The target was a bacterial mRNA interferase: MHKEARRGDIWYVDWSPGRGSEQTGLRPAVIIQTDAANCNPRYPNTIVLTISTKGKAVPFHVPVNPSGGNGLQEKSFVKCEQILTISKERLIRRAGCLDDEQMEVVAAAIRRVLET

The starting antibody Fv, numbered sequentially along each chain, was: VH: EVKLVESGGGLVQPGGSRKLSCAASGFTFSDFNMAWVRQAPGKGPEWVAFIKDDGGLKYYADTVTGRFTISRENAKNTLYLEMSSLRSEDTAMYYCARIDFYINPTMPMDYWGQGTSVTVSS VL: DVVMTQTPLSLPVSLGDQASISCRSSQSLDAEFLGNVLHWYLQKPGQSPKLLIYKASNRASGVPDRFSGSGSGTDFTLKISRVEAEDLGVYFCSQTLYYPYTFGGGTKLEIK

The predicted pose of the binder on its target:
């Protein structure tokens, strides 16, 4: 049974190069790629925004409070300017998802950052 | 019930090869990352290798890199460790362990098998 | 590699005593989003290790409440409020924040 990452999901992503003294890079990220590509088994990548506990008072750092639905343990910020393409194999565990209202805020922030 | 059963150990000469197996039951094997951990007599455990639930990501301890290969067959609920160029310091009890952070975003090894013994001696 | 140092190496107790085991790491185990990525295991004689505590202070399923974990950063403690015969064995701390994952050398809990 495949676990599919879907747009709006929050996943813990392993950013680590995998060895030595480097910290595991296990950090949450939100999926922003369209599900047409996320659910296509021939497409190996997805697109994410990083999540951090440290945000600035700027429109493209979207605050998210912890909830049972999103799986976050402390107040966090979706950094909508930090757009990254990653391999789907780096998606380790689904934490939850943003609700539709939060995803609309995130989508608007992305459009603002990209001037679209 | 979660159950992990290792097999394939035994006595091996230095430079030899072995393939260990771990049969998993009582959980959806394909949902879980897995590890091999070894423990020499009288010593603490030593992590050997990690494999992601879909097999797409693998990590190895420096002490075994290039000599050991972790793999899995999700259709058979089986984890493997192929060992080559074995040395006396590889003598240990080898455990397969489940890594689960379904509820918890850390990566503890929450269930361990009973182990299979590998002895490398001349 | 993160070195995990346990003290004491051997802890003789009488049944019903309180026991306290220390684990120190060579690097901070406090991580953003993850908390303190330090775990405790018990290996009873002739058995494989079993998870007791994860993320410094969380009891694994089925673990009695006489076991408690505490600490942060580099200093961690496992306490057993009233030692029972089934608690005897070797206790290991472990970190899974950095590759390679590492374990402490163990603390043997034994009867005086």
């Amino acid at each position: 049974m495949h676990k599919e990452a879907r747009r709006g999901d929050i996943w813990y992503v392993d950013w680590s190069p995998g060895r030595g003294s480097e910290q595991t890079g296990l950090r949450p990220a939100v999926i922003i790629q369209t599900d047409a590509a996320n659910c296509n088994p021939r497409y190996p990548n997805t697109i994410v925004l990083t999540i951090s506990t440290k945000g600035k008072a700027v429109p493209f750092h979207v605050p998210v409070n912890p909830s049972g639905g999103n799986g976050l343990q402390e107040k966090s910020f979706v950094k909508c300017e930090q757009i990254l393409t990653i391999s789907k194999e780096r998606l380790i565990r689904r934490a939850g998802c943003l609700d539709d209202e939060q995803m609309e805020v995130v989508a608007a922030a992305i459009r603002r950052v990209l001037e679209t | 019930e979660v159950k992990l059963v290792e097999s394939g150990g035994g006595l091996v000469q230095p430079g030899g090869s072995r393939k260990l197996s771990c049969a998993a039951s009582g959980f959806t094997f394909s949902d879980f990352n897995m590890a091999w951990v070894r423990q020499a007599p009288g010593k603490g455990p030593e992590w050997v290798a990690f494999i992601k639930d879909d097999g797409g990501l693998k990590y190895y301890a420096d002490t075994v890199t290039g000599r050991f290969t972790i793999s899995r067959e999700n259709a058979k609920n089986t984890l493997y460790l192929e060992m080559s160029s074995l040395r006396s310091e590889d003598t240990a009890m080898y455990y397969c362990a489940r890594i689960d952070f379904y509820i918890n975003p850390t990566m503890p090894m929450d269930y361990w098998g009973q182990g299979t013994s590998v002895t490398v001696s001349s | 590699d993160v070195v995990m140092t346990q003290t004491p190496l051997s802890l003789p107790v009488s049944l019903g005593d309180q026991a306290s085991i220390s684990c120190r790491s060579s690097q901070s185990l406090d991580a953003e989003f993850l908390g303190n990525v330090l775990h405790w295991y018990l290996q009873k004689p002739g058995q494989s290790p079993k998870l007791l505590i994860y993320k410094a202070s969380n009891r694994a399923s089925g673990v009695p409440d006489r076991f408690s974990g505490s600490g942060s950063g580099t200093d961690f403690t496992l306490k057993i409020s009233r030692v029972e015969a089934e608690d005897l064995g070797v206790y290991f701390c472990s970190q899974t924040l950095y590759y390679p994952y590492t374990f402490g050398g163990g603390t043997k809990l034994e009867i005086k």

All structures and binding outcomes here came from computational prediction, and none was measured in the laboratory.

The first variant combined light Ala31Gly, Phe33Leu and Tyr98Leu. Ala31 had made no steady contact, Phe33 had rested against target Tyr12, Pro28 and residues 51 to 53, and Tyr98 against target Gln23. The variant was predicted to bind far more weakly and was discarded. It could not be placed reliably on the target, so no contacts were available to explain the loss.

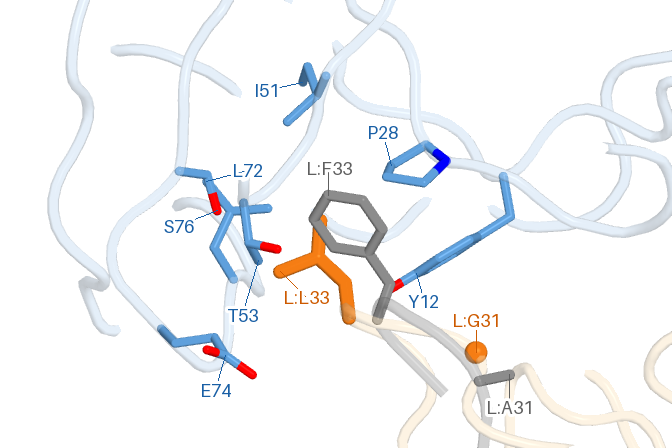
Light Phe33Leu and Ala31Gly near target Tyr12, Pro28 and Thr53, with old side chains gray, new ones orange and target residues blue. Dashes in these pictures mark polar contacts in a single prediction; the text counts only contacts that most of the models share.

Light Phe33Asn came with light Tyr99Arg and Tyr101Trp. Phe33 had filled the patch around target Pro28, Tyr99 had lain against target Ser16 and Thr24, and Tyr101 had lacked a steady partner. The modelled interaction got stronger, and this variant became the parent for further changes. Asn33 hydrogen-bonded to target Ser76 and the backbone of Gln73 and Glu74, Arg99 formed a salt bridge with target Asp14, and Trp101 made no lasting contact. An amide suits exposed backbone and a cation suits a carboxylate, so either could have contributed.

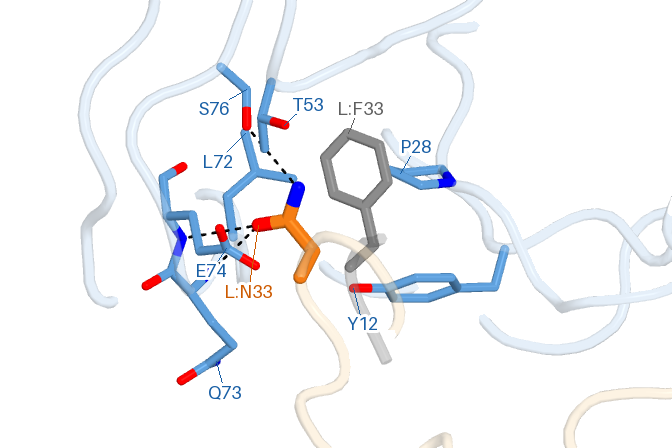
Light Phe33Asn near target Gln73, Glu74 and Ser76.

Heavy Asp54Thr changed a CDR-H2 residue with no steady target contact. It was predicted to be advantageous and was kept. Thr54 hydrogen-bonded to target Glu89, which also gained a salt bridge from heavy Lys52. Replacing a negative charge with a hydroxyl probably let the loop settle against this acidic residue.

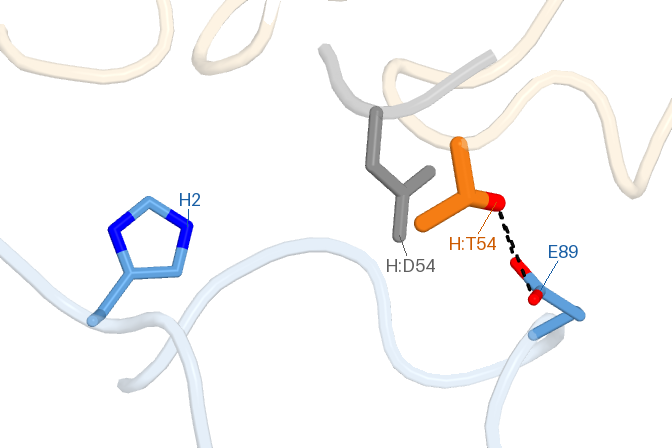
Heavy Asp54Thr near target His2 and Glu89.

Heavy Asp31Gln and Gly56Ala were tried with light Glu32Tyr. Asp31 had formed a salt bridge with target Lys3, Gly56 had grazed target Glu89, and Glu32 had hydrogen-bonded to the side chain and backbone of target Thr53. Predicted binding became much weaker, and the parent stayed. The replacements leaned against those same partners, but without the salt bridge or hydrogen bonds. Simple packing was apparently a poor substitute for these polar links.

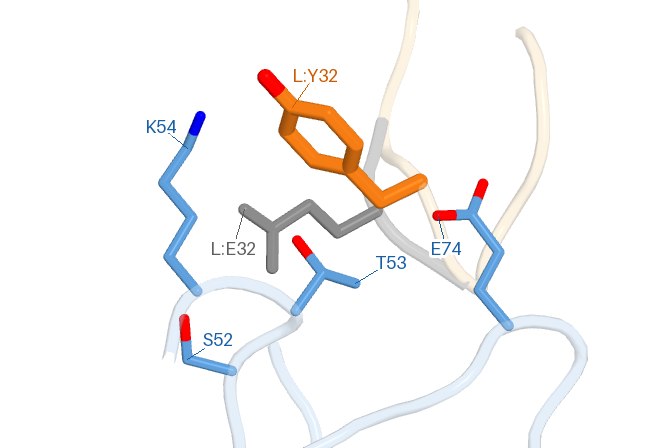
Light Glu32Tyr near target Thr53, Lys54 and Glu74.

Light Tyr98Gln replaced the CDR-L3 ring that lay against target Gln23. It was predicted to be tolerated, with essentially no change, and was not adopted. Gln98 found no steady partner, suggesting that the ring's contact had been worth little.

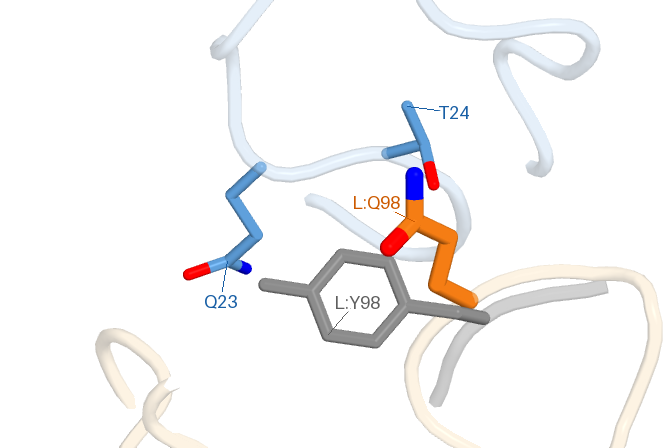
Light Tyr98Gln near target Gln23 and Thr24.

Heavy Gly56Thr accompanied light Tyr98Glu and Arg99Asn. The old residues had, respectively, brushed target Glu89, rested on Gln23 and hydrogen-bonded to Ser16. The set was predicted to diminish binding and was dropped. Thr56 gained a hydrogen bond to target Glu89, but Glu98 and Asn99 only skimmed the surface, and heavy Asp31 lost its salt bridge to target Lys3. Those losses may have outweighed the new bond.

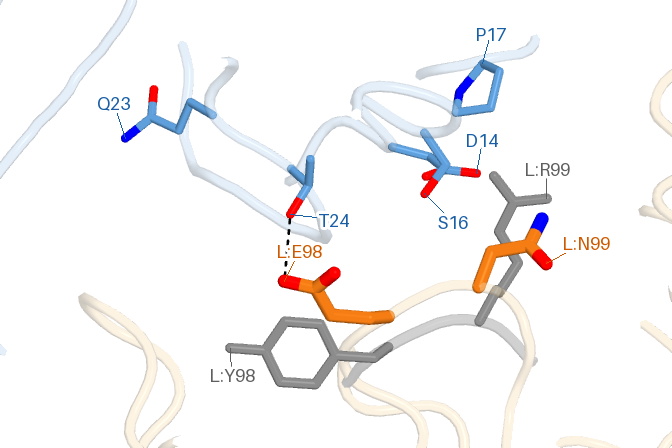
Light Arg99Asn and Tyr98Glu near target Asp14, Ser16 and Gln23.

Light Glu32Arg reversed the charge of the CDR-L1 residue bonded to target Thr53. This variant was predicted to bind more weakly, leaving the parent in place. Arg32 kept one hydrogen bond to Thr53 but lost the one to its backbone and sat close to target Lys54. Repulsion between the two positive charges was a likely cost.

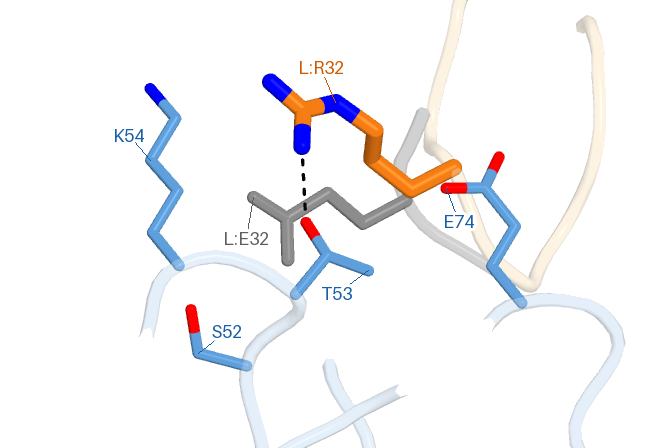
Light Glu32Arg near target Thr53 and Lys54.

Heavy Asn33His, Lys58Ile and Asn104Thr were combined with light Tyr98Gln. Heavy Asn33 and Asn104 had just reached target Ile92 and Arg93, Lys58 had made no steady contact, and Tyr98 had rested on target Gln23. Together they were predicted to boost binding, giving a new parent. None of the new side chains made more than a glancing contact. Elsewhere, heavy Phe101 and Tyr102 settled against target Arg93 and Met1, and light Asn33 against target Pro28. The benefit may have been indirect and could not be assigned to one substitution.

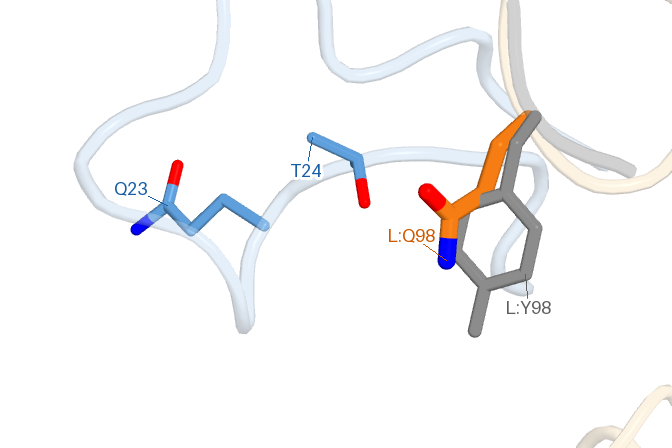
Light Tyr98Gln near target Gln23 and Thr24.

Heavy Phe32Tyr added a hydroxyl to a CDR-H1 ring with no steady target contact. The modelled interaction was about as strong as before, and the parent was retained. Tyr32 also stayed clear of the target, which probably explained the indifference.

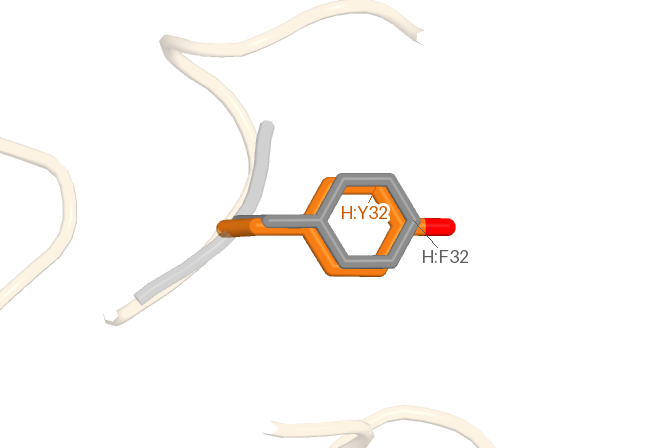
Heavy Phe32Tyr, with no target residue close enough to draw.

Heavy Phe101Ile and Tyr102Arg came with light Asn33Thr and Leu34Ser. Both heavy residues had held target Arg93 through backbone hydrogen bonds, Asn33 had bonded to target Gln73, Glu74 and Ser76, and Leu34 had covered target Tyr12 and Leu26. The combination was predicted to be severely damaging and was set aside. Ile101 preserved its contacts, but Arg102 hardly reached the like-charged Arg93, Thr33 lost those three partners, and Ser34 nearly lost touch with the hydrophobic pair. Any of these losses could have mattered.

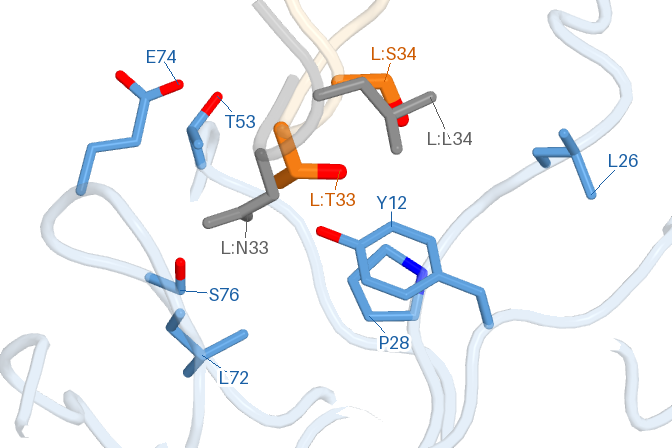
Light Asn33Thr and Leu34Ser near target Tyr12, Leu26, Glu74 and Ser76.

Heavy Thr54Asp restored the starting residue in place of the threonine bonded to target Glu89. The modelled interaction got much weaker, so threonine stayed. Asp54 only brushed target His2, and two neighbouring salt bridges disappeared: heavy Lys52 to target Glu89 and heavy Asp53 to target Lys3. A carboxylate repelled by Glu89 plausibly unsettled the loop.

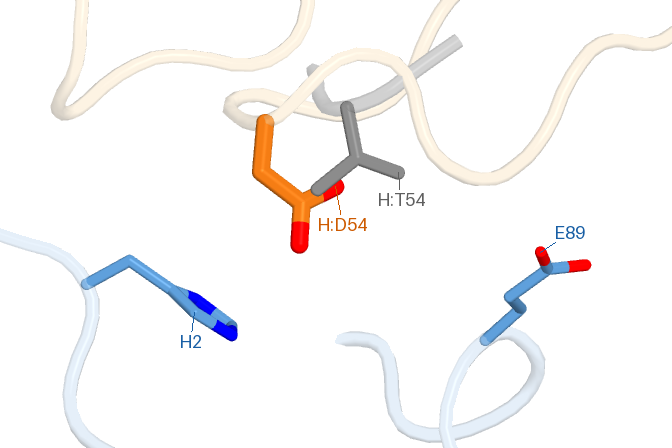
Heavy Thr54Asp near target His2 and Glu89.

Heavy Asp53Glu and Leu57Ile were joined by light Ala31Val. Asp53 had paired with target Lys3, while Leu57 had lightly touched target Asp14, Glu89, Arg90 and Ile92, and Ala31 target Glu74. This variant was predicted to bind far more weakly and went no further. Ile57 packed against target Glu89 and Arg90, and Val31 against target Thr24, but Glu53, heavy Ser30 and heavy Asp31 all lost hold of Lys3. That cluster may have depended on aspartate's shorter reach as well as its charge.

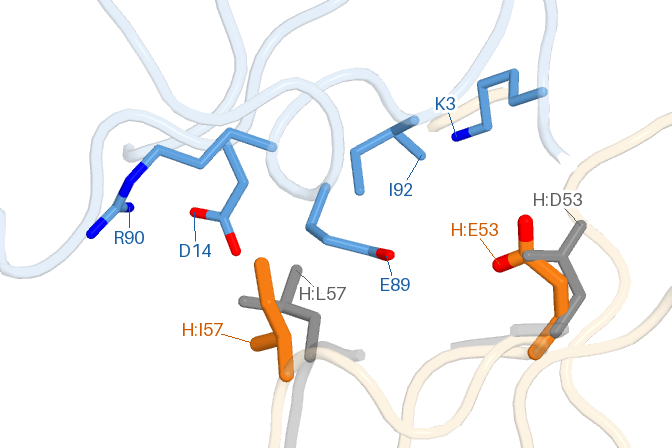
Heavy Leu57Ile and Asp53Glu near target Lys3, Glu89 and Arg90.

Heavy Gly56Ala and Pro105Glu were tested with light Asn33Ser and Arg99Tyr. Gly56 had grazed target Glu89, Pro105 had rested on target Tyr12 and Arg93, Asn33 had held its hydrogen-bond network, and Arg99 had paired with target Asp14. The substitutions were predicted to diminish binding sharply and were not kept. The antibody shifted on the target. Ala56 met Glu89, Glu105 kept only Tyr12, Ser33 lost the network, and Tyr99 traded the salt bridge for a hydrogen bond and packing. Weakening several anchors together probably allowed the shift.

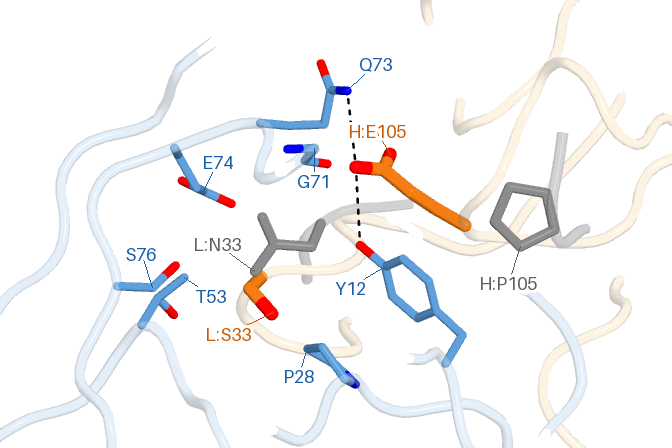
Light Asn33Ser and heavy Pro105Glu near target Tyr12, Glu74 and Ser76.

Heavy Thr54Asp was combined with heavy Thr104His, Met107Gly and Pro108Val. Thr54 had bonded to target Glu89, Thr104 had skimmed target Arg93, Met107 had lain against target Ile92, and Pro108 had lacked a steady partner. The modelled interaction got weaker, and the parent stood. None of the replacements made a steady contact, and heavy Lys52 again lost its salt bridge to Glu89. Asp54 was a likely contributor, although the contacts did not explain why it had cost more alone.

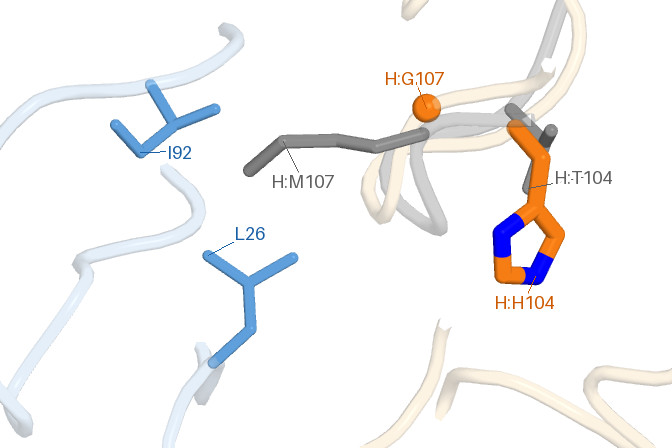
Heavy Met107Gly and Thr104His near target Leu26 and Ile92.

The best design carried heavy Asn33His, Asp54Thr, Lys58Ile and Asn104Thr with light Phe33Asn, Tyr98Gln, Tyr99Arg and Tyr101Trp. It was predicted to bind far more tightly than the starting antibody, with moderate confidence in the modelled interface.

Its sequence was: VH: EVKLVESGGGLVQPGGSRKLSCAASGFTFSDFHMAWVRQAPGKGPEWVAFIKDTGGLIYYADTVTGRFTISRENAKNTLYLEMSSLRSEDTAMYYCARIDFYITPTMPMDYWGQGTSVTVSS VL: DVVMTQTPLSLPVSLGDQASISCRSSQSLDAENLGNVLHWYLQKPGQSPKLLIYKASNRASGVPDRFSGSGSGTDFTLKISRVEAEDLGVYFCSQTLQRPWTFGGGTKLEIK

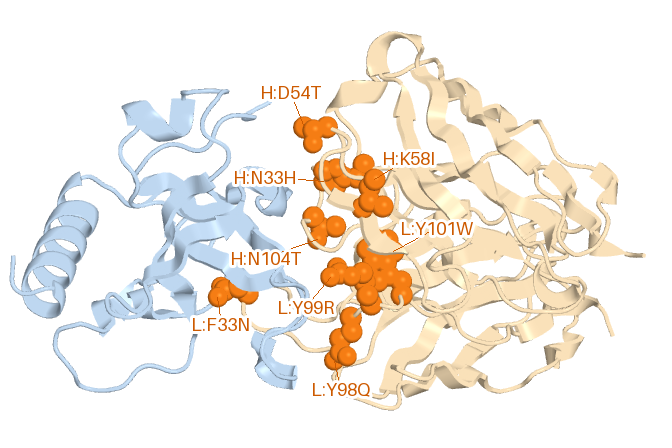
The final complex, with the target pale blue, the antibody pale orange and side chains differing from the start as orange spheres.

The predictions favored a binder that matched this target's charges and exposed backbone. The clearest preferences, from single substitutions, were threonine over aspartate at heavy 54, beside target Glu89, and glutamate over arginine at light 32, beside target Thr53 and Lys54.

Evidence from combined substitutions and modelled contacts favored aspartates at heavy 31 and 53 for target Lys3, and positive side chains at heavy 52 for target Glu89 and light 99 for target Asp14. It also supported an amide at light 33 for target Gln73, Glu74 and Ser76. Hydrophobic or aromatic residues suited light 34, over target Tyr12 and Leu26, and heavy 101, 102, 105 and 107, around target Tyr12, Ile92 and Arg93. Light 98 and heavy 32 each tolerated a change. The predictions argued against placing like charges together, shortening side chains that anchored the interface, and trading polar bonds for packing alone.